# Fitting a nanobody loop between a strand and a helix of HicB

A protein surface that places a strand beside a helix asks for two kinds of chemistry at once. The strand's backbone needs hydrogen-bond partners, while the helix offers a mix of greasy and polar side chains that must be matched in shape. That was the problem posed by this type II toxin-antitoxin HicB family antitoxin from Flavobacterium.

Target sequence: MKIIKIIVEETKDGFTAYADNIEGIYAGGDTLQEVKQSVLNAIRLLKENNTPENVPDVLKGDYQITYS

Starting nanobody: QVQLVESGGGLVQTGGSLRLSCAASGRTSSRIGTGWFRQAPGKEREFVSSITRSGSHTFYANSVKGRFTISRDNAKNTVYLQMNSLKAEDTAVYYCAAILIEVSGSLHVQVVAYWGQGTQVTVSS

In silico complex, binder last:
Amino acid sequence: MKIIKIIVEETKDGFTAYADNIEGIYAGGDTLQEVKQSVLNAIRLLKENNTPENVPDVLKGDYQITYS
Amino acid sequence: QVQLVESGGGLVQTGGSLRLSCAASGRTSSRIGTGWFRQAPGKEREFVSSITRSGSHTFYANSVKGRFTISRDNAKNTVYLQMNSLKAEDTAVYYCAAILIEVSGSLHVQVVAYWGQGTQVTVSS
């Protein structure tokens, strides 16, 4: 079981997030719920736009997402 | 394929300014924006700023808001990062990146597709 660690930061314009153990993901929204949806969209986009060998190992197989 | 060439790095005193350039060549799509990341010695690469392909949306890390401005010249296919009021903690290798950006209302996502080679920025006292 792999863990994707999402770091959430509050800004004056809402919330932003990035993955602690996946480089190149940045997500945002006006609420925490929107940020969580944006994170799922970012993972989908990463998988859709990379060859299998370039997909981060943490995204191969089963994983859980944590937010801090 | 997209190729990215960074320029404009260098040595500057605290309080000074620099403008980084990122020239892109090759095929791009309406989804391919441009972003800047930086990596200080002993740290992981962090997001700095990004701009959509059209220039309609810009994004900034909290640490640079008010000091850095990202802009785009579509005629030259070049993205600029204007860095003002530079501080010692801005010292890093700055990477240009091709970024897949999706914006839907208040939701936005950015996923890096390609990294540039990097340009050194050093801010000294």
């Amino acid at each position: 079981m792999k863990i994707i660690k999402i770091i959430v930061e509050e800004t004056k314009d809402g919330f932003t997030a990035y993955a602690d153990n996946i480089e190149g993901i940045y997500a945002g929204g006006d609420t925490l719920q929107e940020v969580k949806q944006s994170v799922l969209n970012a993972i989908r986009l990463l998988k859709e736009n990379n060859t299998p060998e370039n997909v981060p190992d943490v995204l191969k197989g089963d994983y859980q997402i944590t937010y801090s | 394929q997209v190729q990215l060439v960074e320029s404009g790095g260098g040595l500057v005193q605290t309080g000074g300014s620099l403008r980084l350039s990122c020239a892109a060549s090759g095929r791009t799509s309406s989804r391919i924006g441009t972003g800047w990341f930086r990596q200080a010695p002993g740290k992981e690469r962090e997001f700095v700023s990004s701009i959509t392909r059209s220039g309609s949306h810009t994004f900034y890390a909290n640490s640079v808001k008010g000091r850095f401005t990202i802009s785009r010249d579509n005629a030259k296919n070049t993205v600029y990062l204007q860095m003002n009021s530079l501080k010692a903690e801005d010292t890093a290798v700055y990477y240009c990146a091709a970024i897949l950006i999706e914006v839907s209302g208040s939701l936005h996502v950015q996923v890096v597709a390609y990294w540039g080679q990097g340009t050194q920025v050093t801010v000294s006292s």

Numbering runs sequentially along each chain, without an antibody scheme. All structures and effects here are model predictions, and none was tested experimentally.

In the starting model, the binder's CDR3 loop ran along the target strand, with His108, Gln110 and Val112 making backbone hydrogen bonds to target Gly28, Tyr26 and Gly24, respectively. The alternating binder residues, Leu107, Val109 and Val111, faced the helix. Each step was made on the baseline, the best design up to that point, and compared with it. Substituted positions always belong to the binder.

## Leu107 to Tyr and Val111 to Ala

This variant seemed, in prediction, to bind less strongly than the baseline. Leu107 had rested against the target's Glu34 and Gln37, and Val111 against its Ala42, Leu45 and Leu46. With one enlarged and the other trimmed, no reliable complex emerged, and the step could not separate their effects.

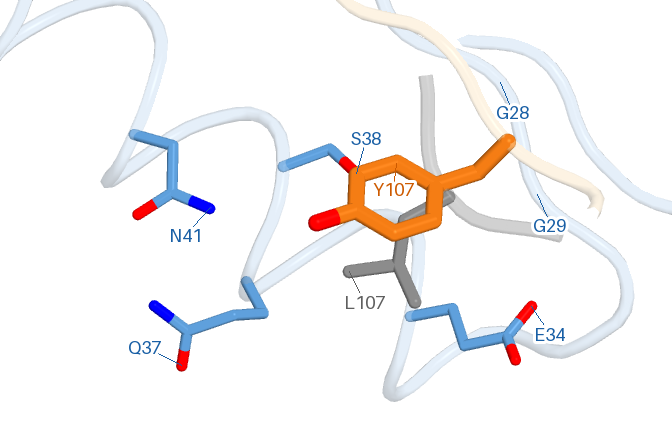
Leu107 to Tyr near target Glu34 and Gln37, with the old side chain gray, the new one orange and target residues blue. Dashes in these pictures mark polar contacts in a single prediction; the discussion ignores those that don't recur across predictions.

## Leu100 to Val and Val111 to Thr

The predicted verdict on this pair was a probable impairment. Leu100, also in CDR3, had touched target Asn49. Valine shortened that side chain, while threonine brought a hydroxyl to the nonpolar patch around Val111. The variant's placement was uncertain, and either change could have been responsible.

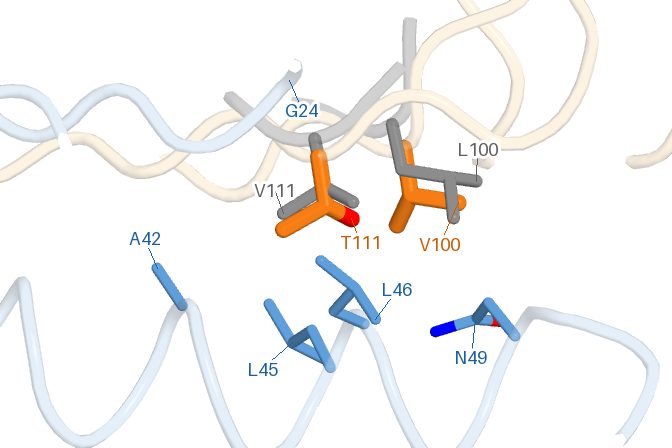
Leu100 to Val and Val111 to Thr near target Ala42, Leu45, Leu46 and Asn49.

## His108 to Trp and Gln110 to Leu

Set against the baseline, this variant was predicted to be a stronger binder, and both substitutions were carried forward. His108 had contacted only target Gly28. Tryptophan kept that backbone hydrogen bond and also spread over Thr16, Tyr26 and Ala27. Leu110 retained glutamine's backbone bond and contact with Tyr26.

Glycine leaves room on a strand's face that a broad ring can cover, and leucine is a reasonable nonpolar partner for tyrosine. Both may have helped, though neither was introduced alone.

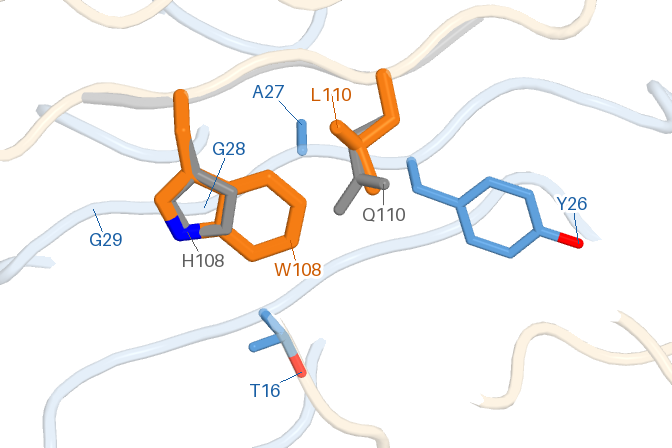
His108 to Trp and Gln110 to Leu beside target Thr16, Tyr26, Ala27 and Gly28.

## Leu110 to Phe and Val112 to Tyr

According to the model, this binder should hold the target far less avidly than the baseline. Leu110 and Val112 had been hydrogen-bonded to the backbone of target Tyr26 and Gly24. The added rings may have crowded that pairing, but there was no trustworthy structure to check.

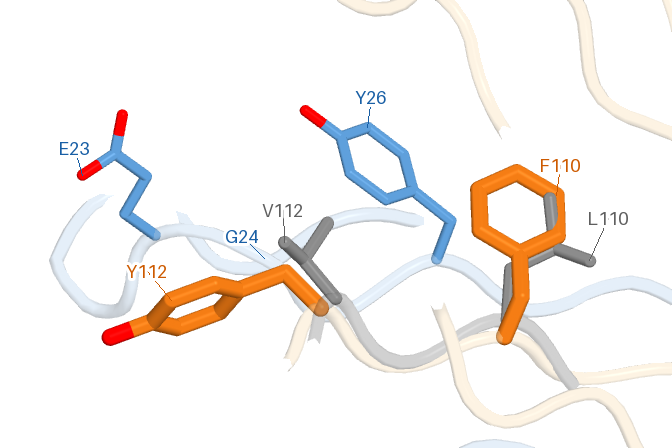
Leu110 to Phe and Val112 to Tyr near target Glu23, Gly24 and Tyr26.

## Leu107 to Pro

Proline impaired predicted binding. It still touched target Glu34 but no longer reached Gln37. Binder Ser106 gained a hydrogen bond to Asp30, while Val109 lost contact with Asn41 and Val111 with Leu45. The short, rigid ring probably covered less helix and shifted the neighboring loop.

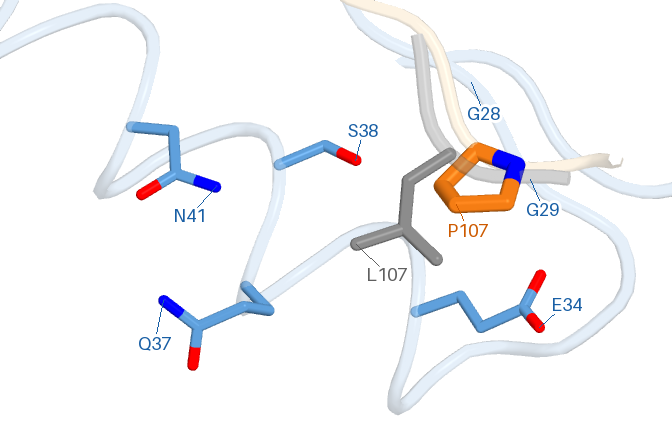
Leu107 to Pro near target Glu34, Gln37 and Asn41.

## Val111 to Ala

For this substitution alone, expected binding was far weaker than the baseline's, and the model found no dependable arrangement. Alanine lacks the branches with which valine met target Ala42, Leu45 and Leu46, so it likely left that hydrophobic patch underfilled.

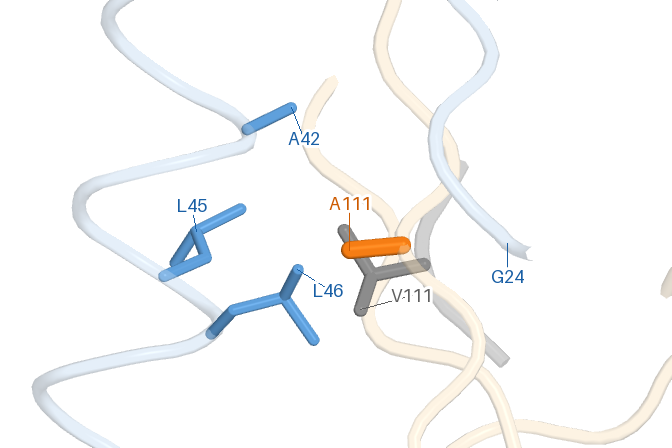
Val111 to Ala facing target Ala42, Leu45 and Leu46.

## Val111 to Arg

The arginine variant appeared to bind far less strongly in the model, again without a settled position. A long, charged side chain seemed a poor replacement for valine among the target's Ala42, Leu45 and Leu46, which offered nothing to compensate its charge.

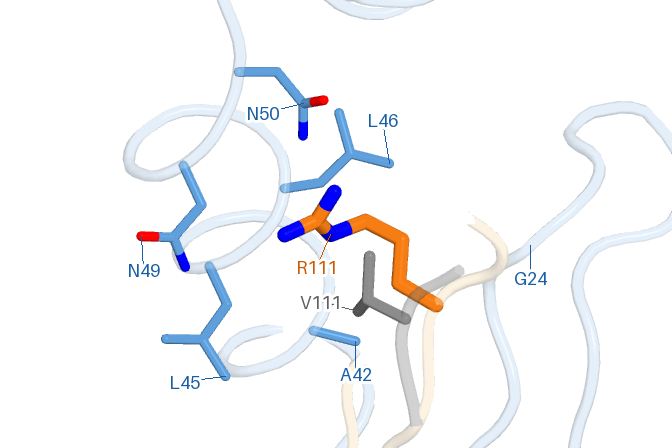
Val111 to Arg near target Ala42, Leu45, Leu46 and Asn49.

## Arg31 to Trp and Trp108 to Tyr

The computed result was a probable impairment, and a large one. Arg31, in CDR1, had only grazed target Leu45, whereas Trp108 had covered Thr16 and Tyr26 through Gly28. Tyrosine's smaller ring may have covered too little, but with no credible complex and a simultaneous change in CDR1, the cause stayed open.

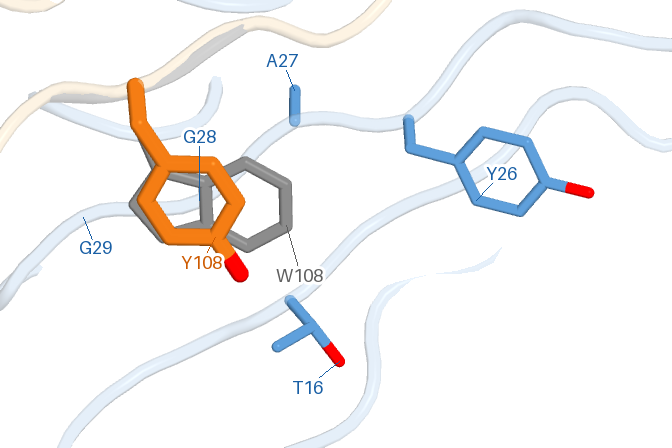
Trp108 to Tyr beside target Thr16, Tyr26, Ala27 and Gly28.

## Val111 to Thr

Next to the baseline, the threonine variant was a far weaker predicted binder and could not be placed reliably. Threonine nearly matches valine's shape, swapping a methyl for a hydroxyl. Together with alanine and arginine, it suggested that the target's Ala42, Leu45 and Leu46 patch needed both a good fit and nonpolar character.

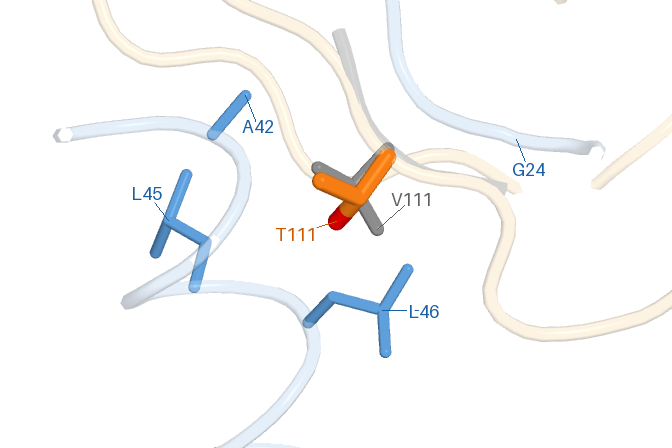
Val111 to Thr facing target Ala42, Leu45 and Leu46.

## Val109 to Leu

With leucine here, the binder was expected to bind less avidly than the baseline. Valine had nestled against target Ser38, Asn41 and Ala42. Leucine kept Asn41 and Ala42 and reached Leu45, but left Ser38. Valine's compact branching, which also favors an extended backbone, may have suited this spot better.

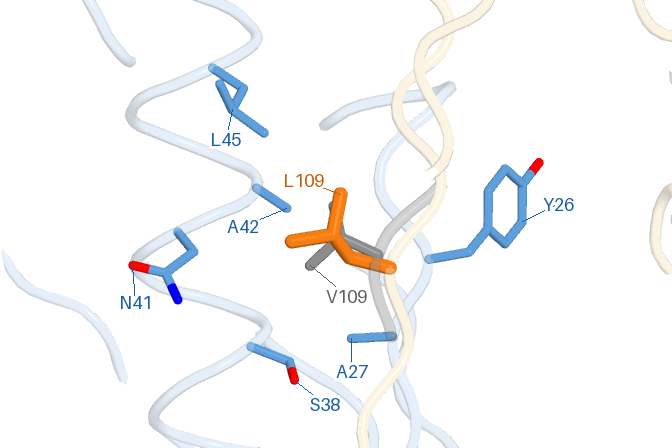
Val109 to Leu near target Ser38, Asn41, Ala42 and Leu45.

## Arg31 to Lys

This substitution hardly moved predicted binding, so the baseline stood. Arginine's glancing touch on target Leu45 gave way to no consistent contact, and binder Val111 also lost Leu45. Neither contact appeared essential by itself.

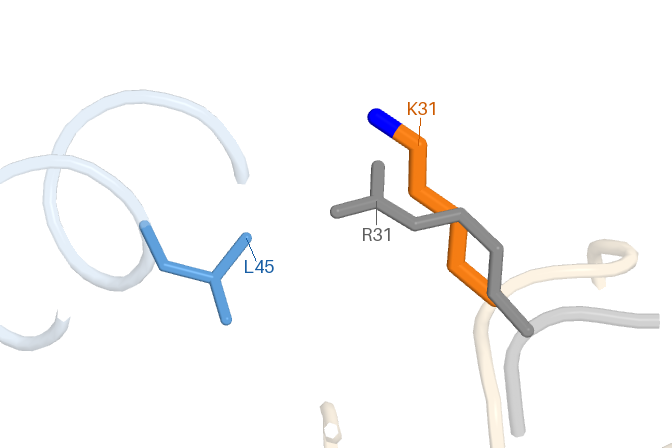
Arg31 to Lys near target Leu45.

## Leu100 to Trp

Here we expected binding on par with the baseline's. Leu100 lay against target Leu45 and Asn49 in the baseline, and tryptophan met the same residues. The extra bulk seemed to be accommodated without finding new partners, and leucine stayed.

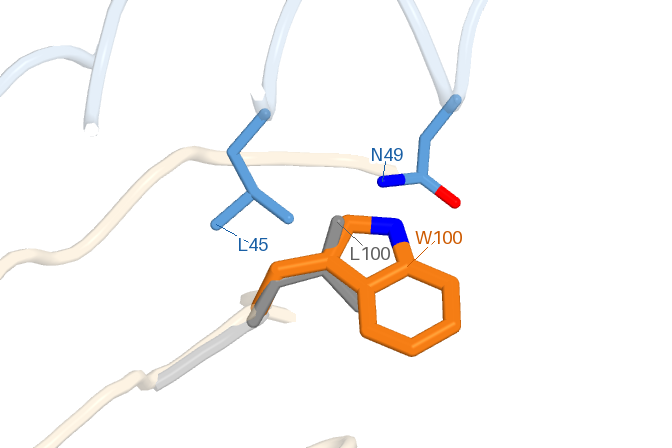
Leu100 to Trp beside target Leu45 and Asn49.

## Leu100 to Met

The methionine variant seemed to bind about as strongly as the baseline in the model and was not kept. It too preserved the contacts with target Leu45 and Asn49, suggesting that this position accepted sizable hydrophobic side chains of quite different shapes.

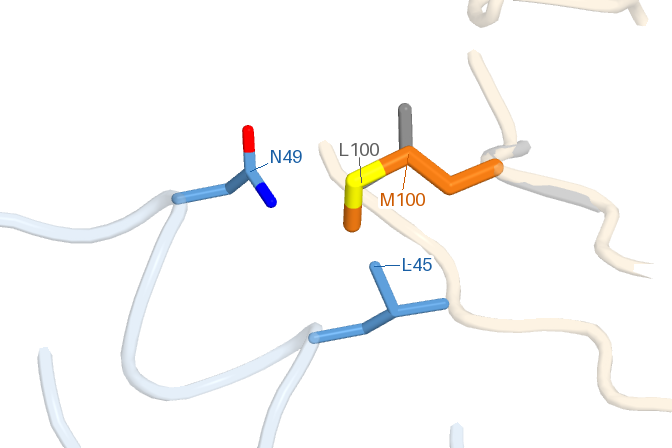
Leu100 to Met beside target Leu45 and Asn49.

## Ser106 to Asn

The prediction for asparagine was a probable wash, and serine remained. At this CDR3 position, serine had touched target Asp30 and hydrogen-bonded to Glu34. Asparagine bonded to Asp30 instead, and trading one acidic partner for another plausibly left the balance unchanged.

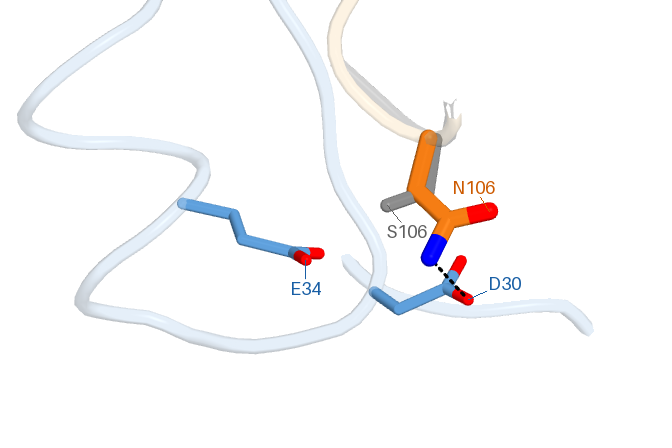
Ser106 to Asn near target Asp30 and Glu34.

## Trp108 to Tyr and Leu110 to Arg

Compared with the baseline, this was a much weaker binder by prediction, with no well-defined complex. Both original residues had contacted target Tyr26 and paired with the strand's backbone. Shrinking the ring or adding a charge could each have disturbed that region. Tyr108 had now appeared in both this variant and an earlier poor one, but never alone.

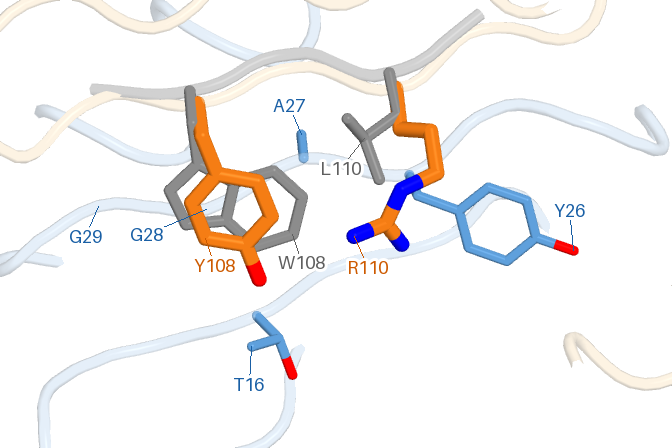
Trp108 to Tyr and Leu110 to Arg beside target Thr16, Tyr26 and Gly28.

## Trp108 to Leu

This binder should, by the model, bind far less avidly than the baseline, and its position was unresolved. The substitution isolated Trp108 and its spread across target Thr16, Tyr26, Ala27 and Gly28. Since leucine is also hydrophobic, the broad, flat ring was probably what mattered.

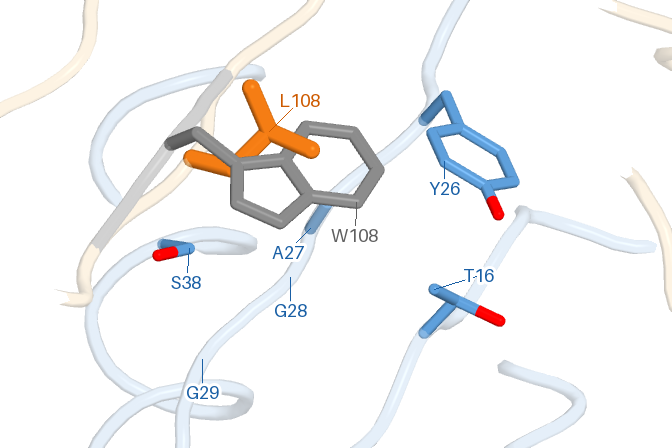
Trp108 to Leu beside target Thr16, Tyr26, Ala27 and Gly28.

## Glu102 to Phe and Leu110 to Glu

Together these substitutions sharply impaired predicted binding. In the baseline, CDR3's Glu102 touched target Leu45 and Leu110 lay against Tyr26. A carboxylate beside that aromatic ring may have been costly, as may the new phenylalanine, but no convincing complex was available to distinguish them.

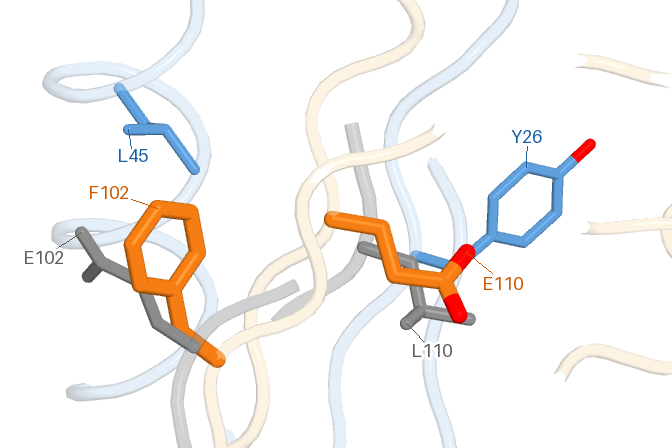
Glu102 to Phe and Leu110 to Glu near target Leu45 and Tyr26, with the variant laid onto the earlier design's pose.

## Ala113 to Met

For the methionine variant, expected binding was far stronger than the baseline's, and it was carried forward. Ala113, late in CDR3, had made no lasting contact, whereas methionine reached target Asn49. The binder's framework residues Phe37 and Trp115 gained contact with Gly24, while Leu100 lost Asn49 and Val111 lost Leu45. The long, flexible side chain may have filled unused space and reseated the binder, though the contacts alone did not explain so large a gain.

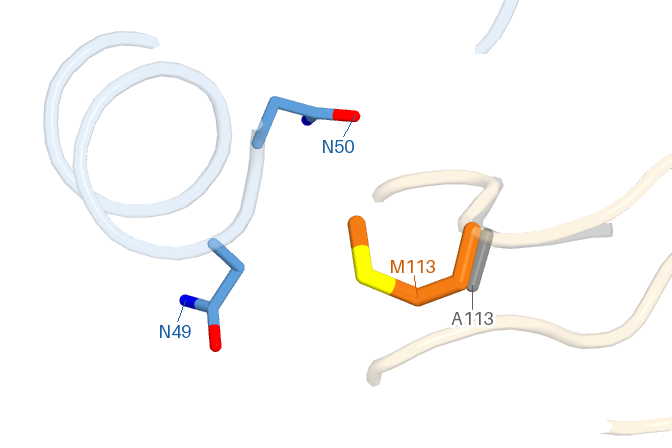
Ala113 to Met near target Asn49 and Asn50.

## What this target wants

The best design combined His108 to Trp, Gln110 to Leu and Ala113 to Met. It was predicted to bind far better than the start, with a confidently modelled interface.

Final nanobody: QVQLVESGGGLVQTGGSLRLSCAASGRTSSRIGTGWFRQAPGKEREFVSSITRSGSHTFYANSVKGRFTISRDNAKNTVYLQMNSLKAEDTAVYYCAAILIEVSGSLWVLVVMYWGQGTQVTVSS

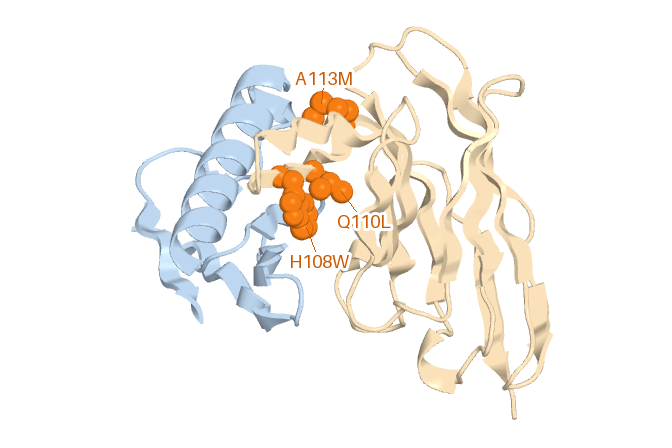
The whole final complex, with the target pale blue, the binder pale orange and side chains that differ from the start as orange spheres.

The predictions favored an extended CDR3 whose positions 108, 110 and 112 paired with the backbone of target Gly28, Tyr26 and Gly24. On the strand side, they favored a broad tryptophan at 108, accompanied by leucine at 110 and valine at 112. On the helix side, they favored leucine at 107, compact valines at 109 and 111, and methionine at 113 reaching Asn49. Binder positions 31, 100 and 106 tolerated the single substitutions tried.

The clearest things to avoid, by these predictions, were a smaller, polar or charged residue at 111 and leucine at 108, followed by proline at 107 and leucine at 109. Charges at 110, aromatic rings at 110 and 112, and tyrosine at 108 also fared badly, but were only tried in combinations.